# Nanobody substitutions against a DUF3969 family protein

The binder covers a largely helical surface of a DUF3969 family protein from Marininema halotolerans, where hydrophobic side chains lie among acidic ones. All structures and binding outcomes here are predictions, with no experimental measurement behind them.

Target sequence: MKIEVNKKVEMEQLSLVICIGLLQAFKEGALTLEEIEQYFFSPYTAKKLEQIGLDKKITDIVWMGCELEDIASLIPGELNNEISSLINVSLKEIDKIKNKQLPDKLLR

Starting nanobody: DVQLVESGGGLVQPGGSLRLSCAASESIFKYYLIAWYRQGPGEQRELVAVILALGRTYYADSVKGRFTISRDNAKNMVYLLMSNLRPEDTAVYYCNRPNSDPWGQGTQVTVSS

Residues are numbered sequentially along each chain, not by an antibody scheme. Each candidate is made from the template, the best design so far, and compared with it.

## Y31Q, Y32V and L33Q

These substitutions lie in CDR1. Binder Tyr31 rests against target Asp60 and Trp63 and hydrogen-bonds to the aspartate, binder Tyr32 meets target Glu67, and binder Leu33 lies against target Asp70 and Ile71.

Together they are predicted to destabilize the complex severely, and the template stays. The candidate has no reliable placement on the target. Removing two rings and a leucine may strip too much hydrophobic surface from the loop, but no single substitution can be blamed.

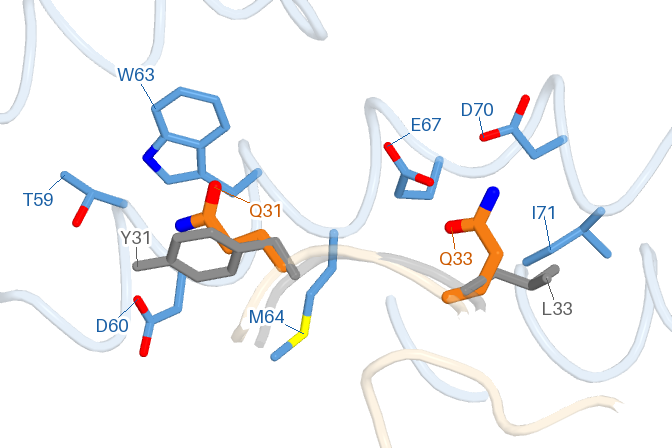
Y31Q and L33Q, laid onto the earlier pose near target Asp60, Trp63, Asp70 and Ile71, with old side chains gray, new ones orange and target residues blue. Each close-up shows one of several predicted models, with close polar atoms joined by dashes; only those that persist from model to model count as bonds in the text.

## A53L

Binder Ala53, in CDR2, only grazes target Met64. With leucine here, predicted binding is essentially unchanged, so the substitution is not kept.

Leu53 lies against target Glu67 and forms a backbone hydrogen bond with it. Meanwhile, binder Tyr31 lets go of target Asp60, and binder Lys30 moves away from the like-charged target Lys56. The gains and losses may cancel.

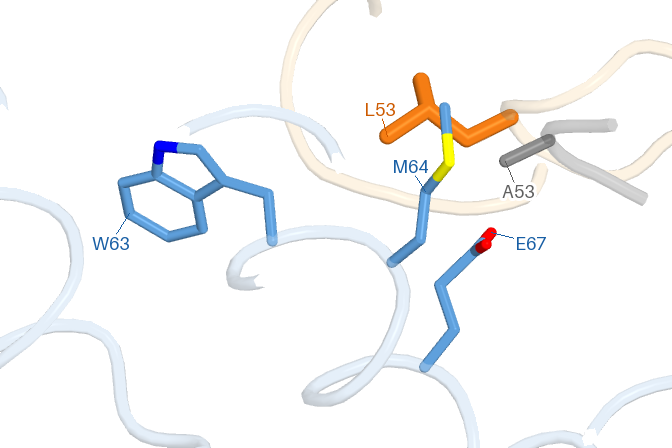
A53L with target Trp63, Met64 and Glu67.

## L52Y, R97K and P98Y

Binder Leu52, in CDR2, sits against target Ile71 and Glu82. In CDR3, Arg97 forms salt bridges with target Glu67 and Asp70, while Pro98 rests on target Asp70 and Leu74.

The candidate is far inferior by the score and is set aside. No dependable binding geometry emerges. Tyrosine may be too bulky for one or both of the positions that receive it, though this remains a guess.

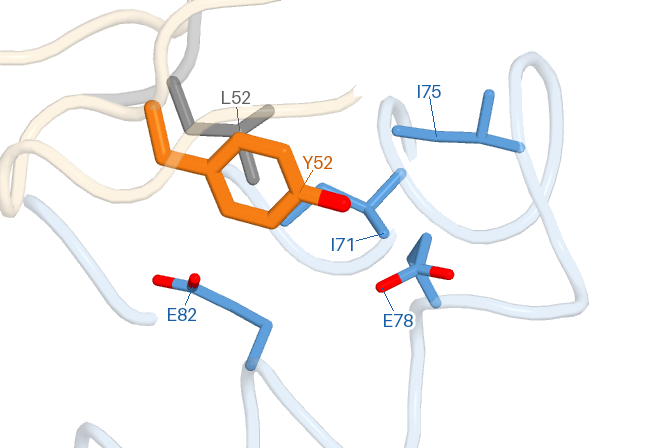
L52Y with target Ile71, Ile75, Glu78 and Glu82.

## N99T

Binder Asn99, in CDR3, brushes target Asp70 and Ser73. Threonine is expected neither to help nor to hurt, and the template stands.

Thr99 is just as marginal, skimming only Asp70, which suggests that this position contributes little directly. A backbone hydrogen bond appears between binder Ala53 and target Glu67 without an evident benefit.

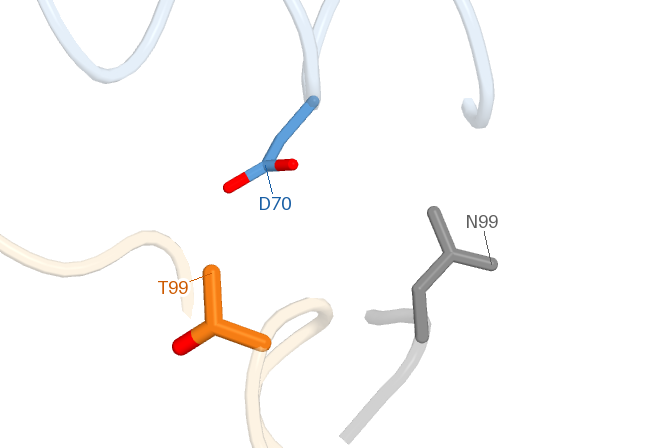
N99T beside target Asp70, with the old binder laid onto the new pose.

## R97S

Serine replaces binder Arg97, the salt-bridge partner of target Glu67 and Asp70. The modelled interface holds about level, and the template is retained.

Ser97 makes no lasting contact, while binder Leu33 picks up target Leu74. The salt bridges therefore appear dispensable. Charge pairs near solvent often bring little net gain, because both partners must shed water to form them.

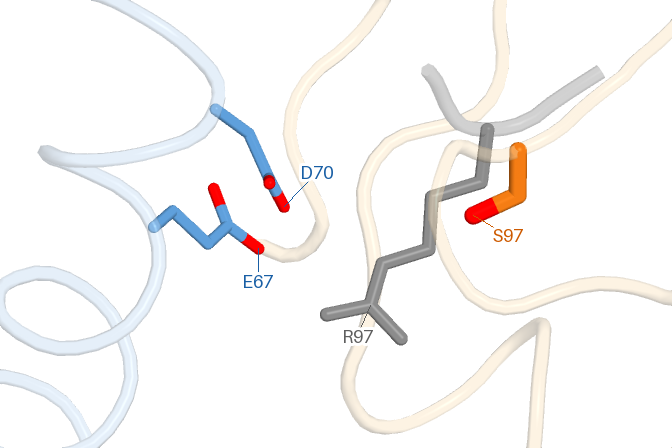
R97S with target Glu67 and Asp70.

## L52I

Binder Leu52, which lies against target Ile71 and Glu82, becomes its isomer isoleucine. Predicted binding stays about the same, and Leu52 remains in the template.

Ile52 keeps the contact with Ile71 but not with Glu82, and binder Arg56 loses its salt bridge to target Glu78. A hydrophobic side chain of this size seems adequate with either branching pattern.

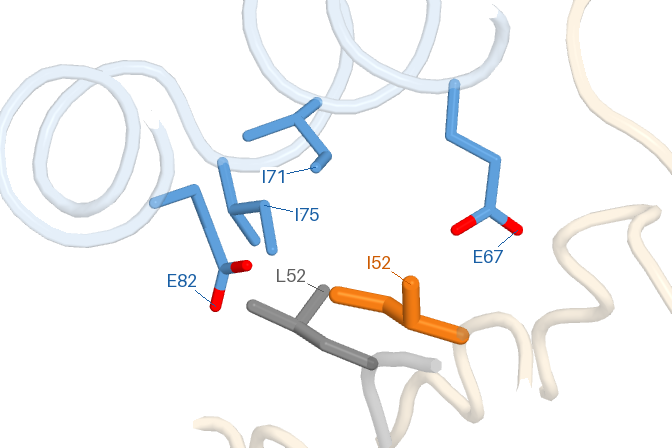
L52I with target Glu67, Ile71, Ile75 and Glu82.

## L52I and R56K

The same replacement of binder Leu52, the neighbor of target Ile71 and Glu82, comes with lysine in place of binder Arg56, which bridges target Glu78 and Glu82. The pair is on a par with the template by the score and is not adopted.

Ile52 now leans on Glu82, and Lys56 keeps a salt bridge to that glutamate. Binder Tyr58 adds a hydrogen bond to it, while binder Leu54 leaves target Leu86. Preserving the positive charge near Glu82 probably makes the exchange tolerable.

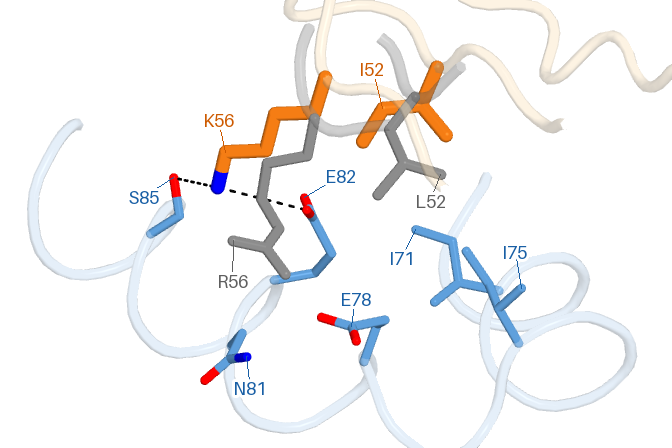
R56K and L52I with target Ile71, Ile75, Glu78, Glu82 and Ser85.

## L54S, R97S and N99L

Binder Leu54, in CDR2, lies against target Met64 and Leu86. Binder Arg97 pairs with target Glu67 and Asp70, and binder Asn99 skims target Asp70 and Ser73.

This combination is predicted to stabilize the complex and becomes the template. Ser54 scarcely reaches Met64, and neither Ser97 nor Leu99 holds a contact. Elsewhere, binder Leu33 gains target Leu74, binder Ala53 makes a backbone hydrogen bond to target Glu67, and binder Arg56 settles against target Glu82. Binder Tyr31 releases target Asp60, and binder Lys30 withdraws from target Lys56.

The benefit may be indirect, with the loops seating differently. R97S alone is neutral, but the credit cannot be assigned further.

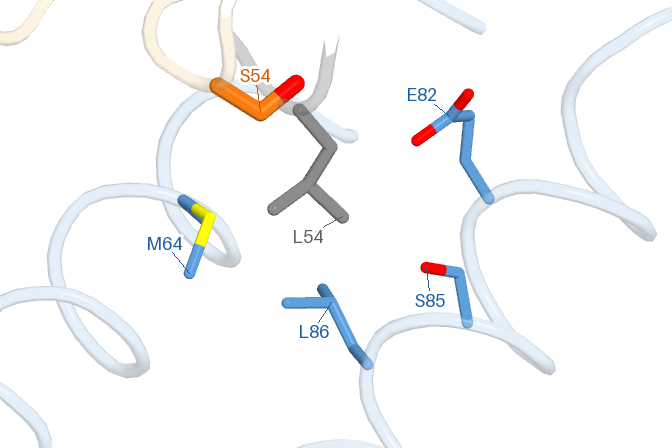
L54S with target Met64, Glu82, Ser85 and Leu86.

## Y31V and L52N

In the new template, binder Tyr31 rests on target Trp63, and binder Leu52 still meets target Ile71 and Glu82. Valine and asparagine at these positions are expected to hurt, so neither is kept.

The binder shifts. Val31 has no stable partner, and Asn52 hydrogen-bonds to Glu82 but leaves Ile71. Some contacts form, including a hydrogen bond from binder Ser54 to Glu82. However, binder Tyr58 loses target Glu78 and its bond to Glu82, and binder Arg56 loses its bond to target Ser85. The new polar contacts may not repay the lost packing.

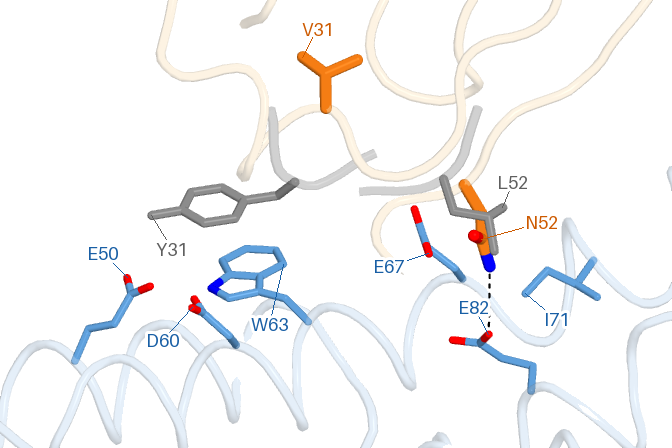
L52N and Y31V with target Asp60, Trp63, Ile71 and Glu82.

## Y31N

Asparagine replaces binder Tyr31 against target Trp63. The modelled interface neither improves nor deteriorates appreciably, and the template stays.

Asn31 still lies against the tryptophan. Its flat amide may be a sufficient partner for the indole, so an aromatic ring does not seem required here.

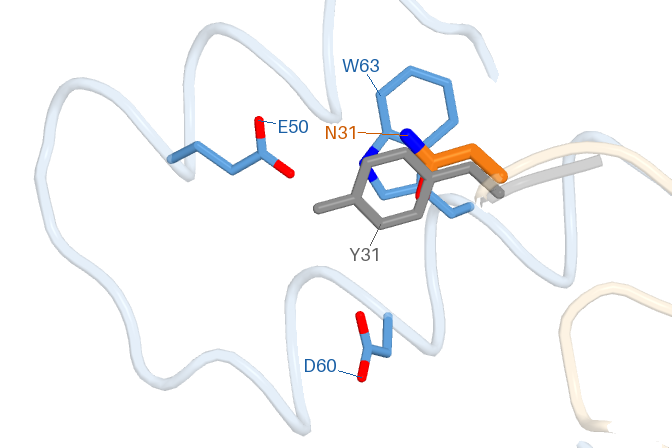
Y31N with target Glu50, Asp60 and Trp63.

## Y32W

Binder Tyr32, which also rests on target Trp63 in this template, is enlarged to tryptophan. No appreciable change in binding is predicted, and the substitution is dropped.

Trp32 leaves Trp63 and only grazes target Glu67. Since losing that contact costs so little, position 32 is probably peripheral.

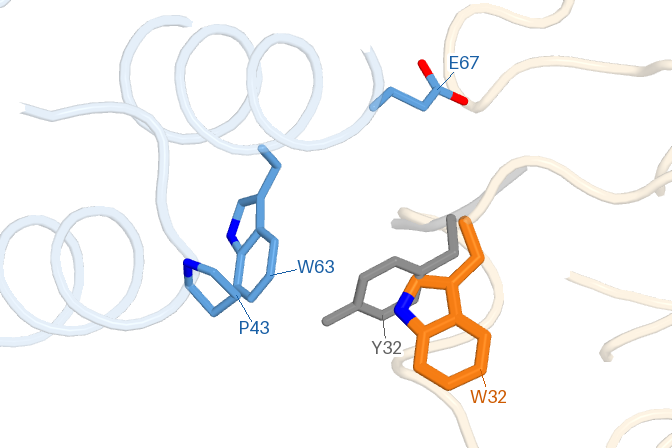
Y32W with target Pro43, Trp63 and Glu67.

## Y32F

Phenylalanine removes the hydroxyl from binder Tyr32, whose partner is target Trp63. By the score, the candidate is roughly equal to the template, which remains in place.

Phe32 preserves the contact with Trp63, suggesting that the hydroxyl adds little.

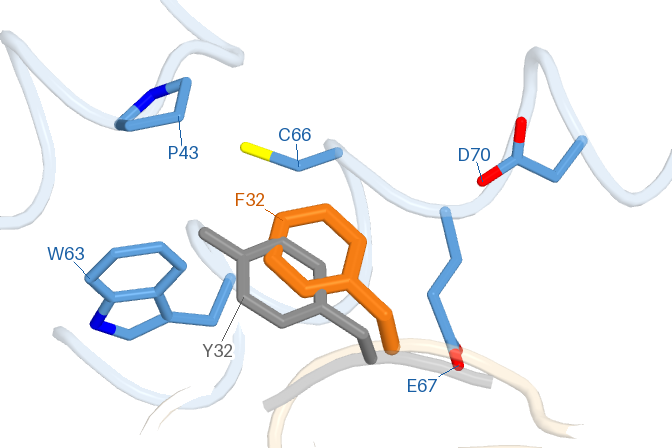
Y32F with target Pro43, Trp63, Glu67 and Asp70.

## L52N, S54R and Y58H

All three positions are in CDR2. Binder Leu52 touches target Ile71 and Glu82, and binder Ser54 grazes target Met64. Binder Tyr58 lies across target Ile75 and Glu78 and hydrogen-bonds to Glu82.

The modelled interface deteriorates sharply, and the candidate is discarded. Asn52 meets target Glu67 and hydrogen-bonds to Glu82, while Arg54 reaches Met64 and forms a salt bridge with Glu82. His58 retains only Ile75, and binder Arg56 no longer lies against Glu82. As in the earlier L52N candidate, Ile71 loses its leucine partner, and added polar bonds apparently cannot offset the lost packing.

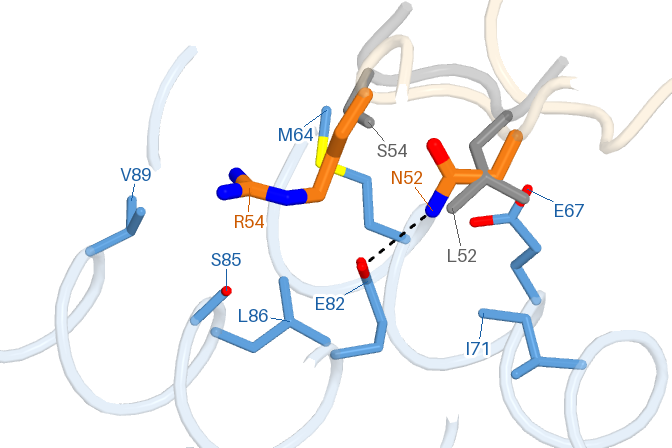
L52N and S54R with target Met64, Glu67, Ile71 and Glu82.

## A53L and S100R

Binder Ala53 has a backbone hydrogen bond to target Glu67, and binder Ser100, in CDR3, has no regular contact. With leucine and arginine, predicted binding is improved, and this candidate becomes the template.

Leu53 keeps the backbone bond and nestles against target Trp63, Met64 and Glu67. Arg100 forms a salt bridge with target Asp70, and binder Tyr58 adds packing against target Glu82. Both the hydrophobic fit and the charge pair are plausible contributors. A53L alone is neutral in the starting design, but that different background does not isolate the effect of S100R.

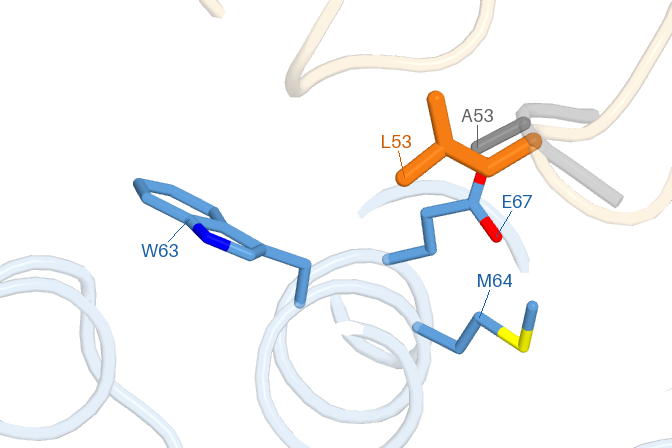
A53L with target Trp63, Met64 and Glu67.

## P98G

Binder Pro98, in CDR3, rests on target Leu74. Glycine in its place is expected to help, and the substitution is carried into the template.

Gly98 makes only glancing contact with target Asp70 and Leu74, so the contacts do not explain the gain. Removing proline's rigid ring may let the loop adopt a less strained conformation.

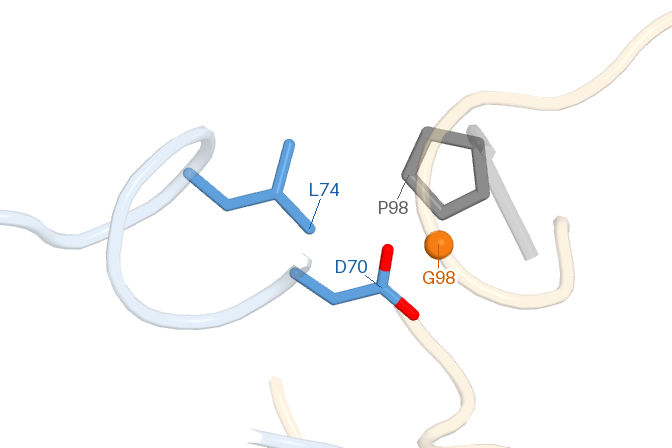
P98G with target Asp70 and Leu74.

## V50G, L52E and R56Q

In CDR2, binder Val50 skims target Ile75, and binder Leu52 meets target Ile71 and Glu82. Binder Arg56 lies along Glu82, forms a salt bridge with it and hydrogen-bonds to target Ser85.

Predicted binding is greatly reduced, and the template is retained. Gly50 and Gln56 have no persistent contacts, while Glu52 sits near the like charges of target Glu67 and Glu82. Binder Leu53 loses its packing on Glu67, as does binder Tyr58 on Glu82, although binder Tyr31 finds target Pro43 and Lys47. Adding an acid and removing a base beside this acidic patch is the likely problem.

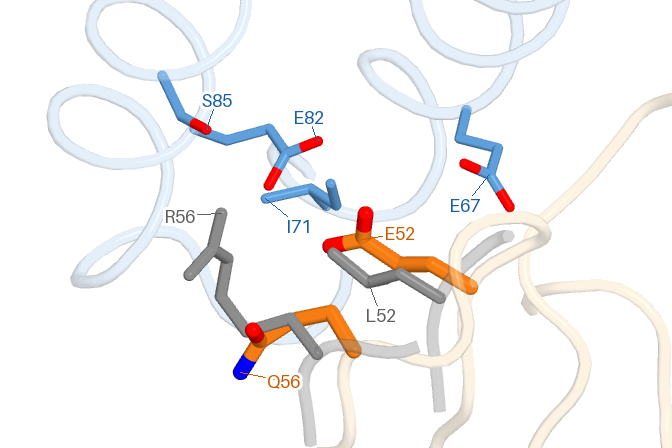
L52E and R56Q with target Glu67, Ile71, Glu82 and Ser85.

## Y31M, L33R and Y58I

Binder Tyr31 rests on target Trp63, and binder Leu33 on target Asp70. Binder Tyr58 spans target Ile75, Glu78 and Glu82, hydrogen-bonding to the last.

These substitutions are predicted to destabilize the complex heavily and are not kept. The binder moves, Met31 has no settled contact, and Ile58 holds only Ile75. Arg33 forms a salt bridge with Asp70 as binder Arg100 loses its own, so the charge pair seems merely to change hands. Binder Leu52 leaves Glu82, and binder Arg56 loses target Ser85. The missing ring and hydroxyl of Tyr58 may contribute, though their effect is not isolated.

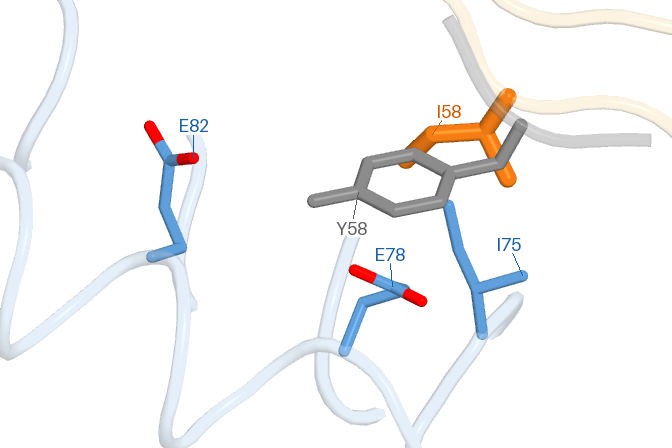
Y58I with target Ile75, Glu78 and Glu82.

## The final design

The best design carries A53L, L54S, R97S, P98G, N99L and S100R. It is far superior to the starting nanobody by the score, and its interface is modelled with confidence.

Final sequence: DVQLVESGGGLVQPGGSLRLSCAASESIFKYYLIAWYRQGPGEQRELVAVILLSGRTYYADSVKGRFTISRDNAKNMVYLLMSNLRPEDTAVYYCNSGLRDPWGQGTQVTVSS

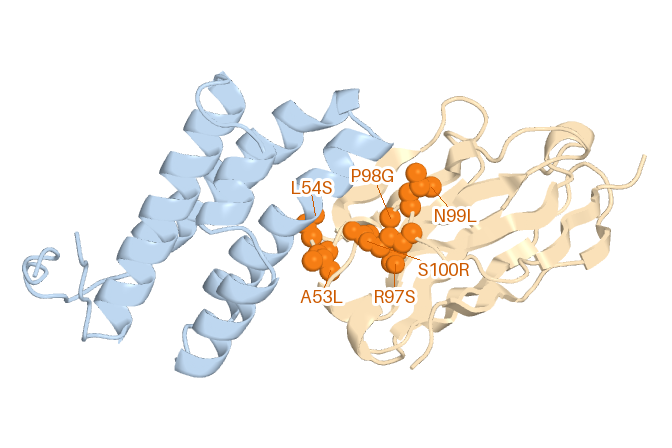
The final complex, with the target pale blue, the binder pale orange and side chains that differ from the start as orange spheres.

## What this target wants from a binder

The predictions favor an interface centered on CDR2. Binder position 52 suits leucine or isoleucine near target Ile71, and Leu53 fits against target Trp63, Met64 and Glu67. A positive side chain at binder position 56 and tyrosine at 58 engage target Glu82, with the tyrosine also covering target Ile75 and Glu78.

Around this core, binder Leu33 and Arg100 meet target Asp70, and framework Leu47 covers target Leu74. Glycine is favored over proline at binder position 98. Binder position 31 accepts tyrosine or asparagine against target Trp63, position 32 tolerates each aromatic tried, and Arg97 is dispensable.

The modelled results argue against asparagine or glutamate at binder position 52, losing the charge at 56, replacing Tyr58, or remaking CDR1 wholesale. These warnings all come from combined substitutions, so each is tentative. Even on this acidic surface, a new salt bridge is not expected to make up for disrupted packing.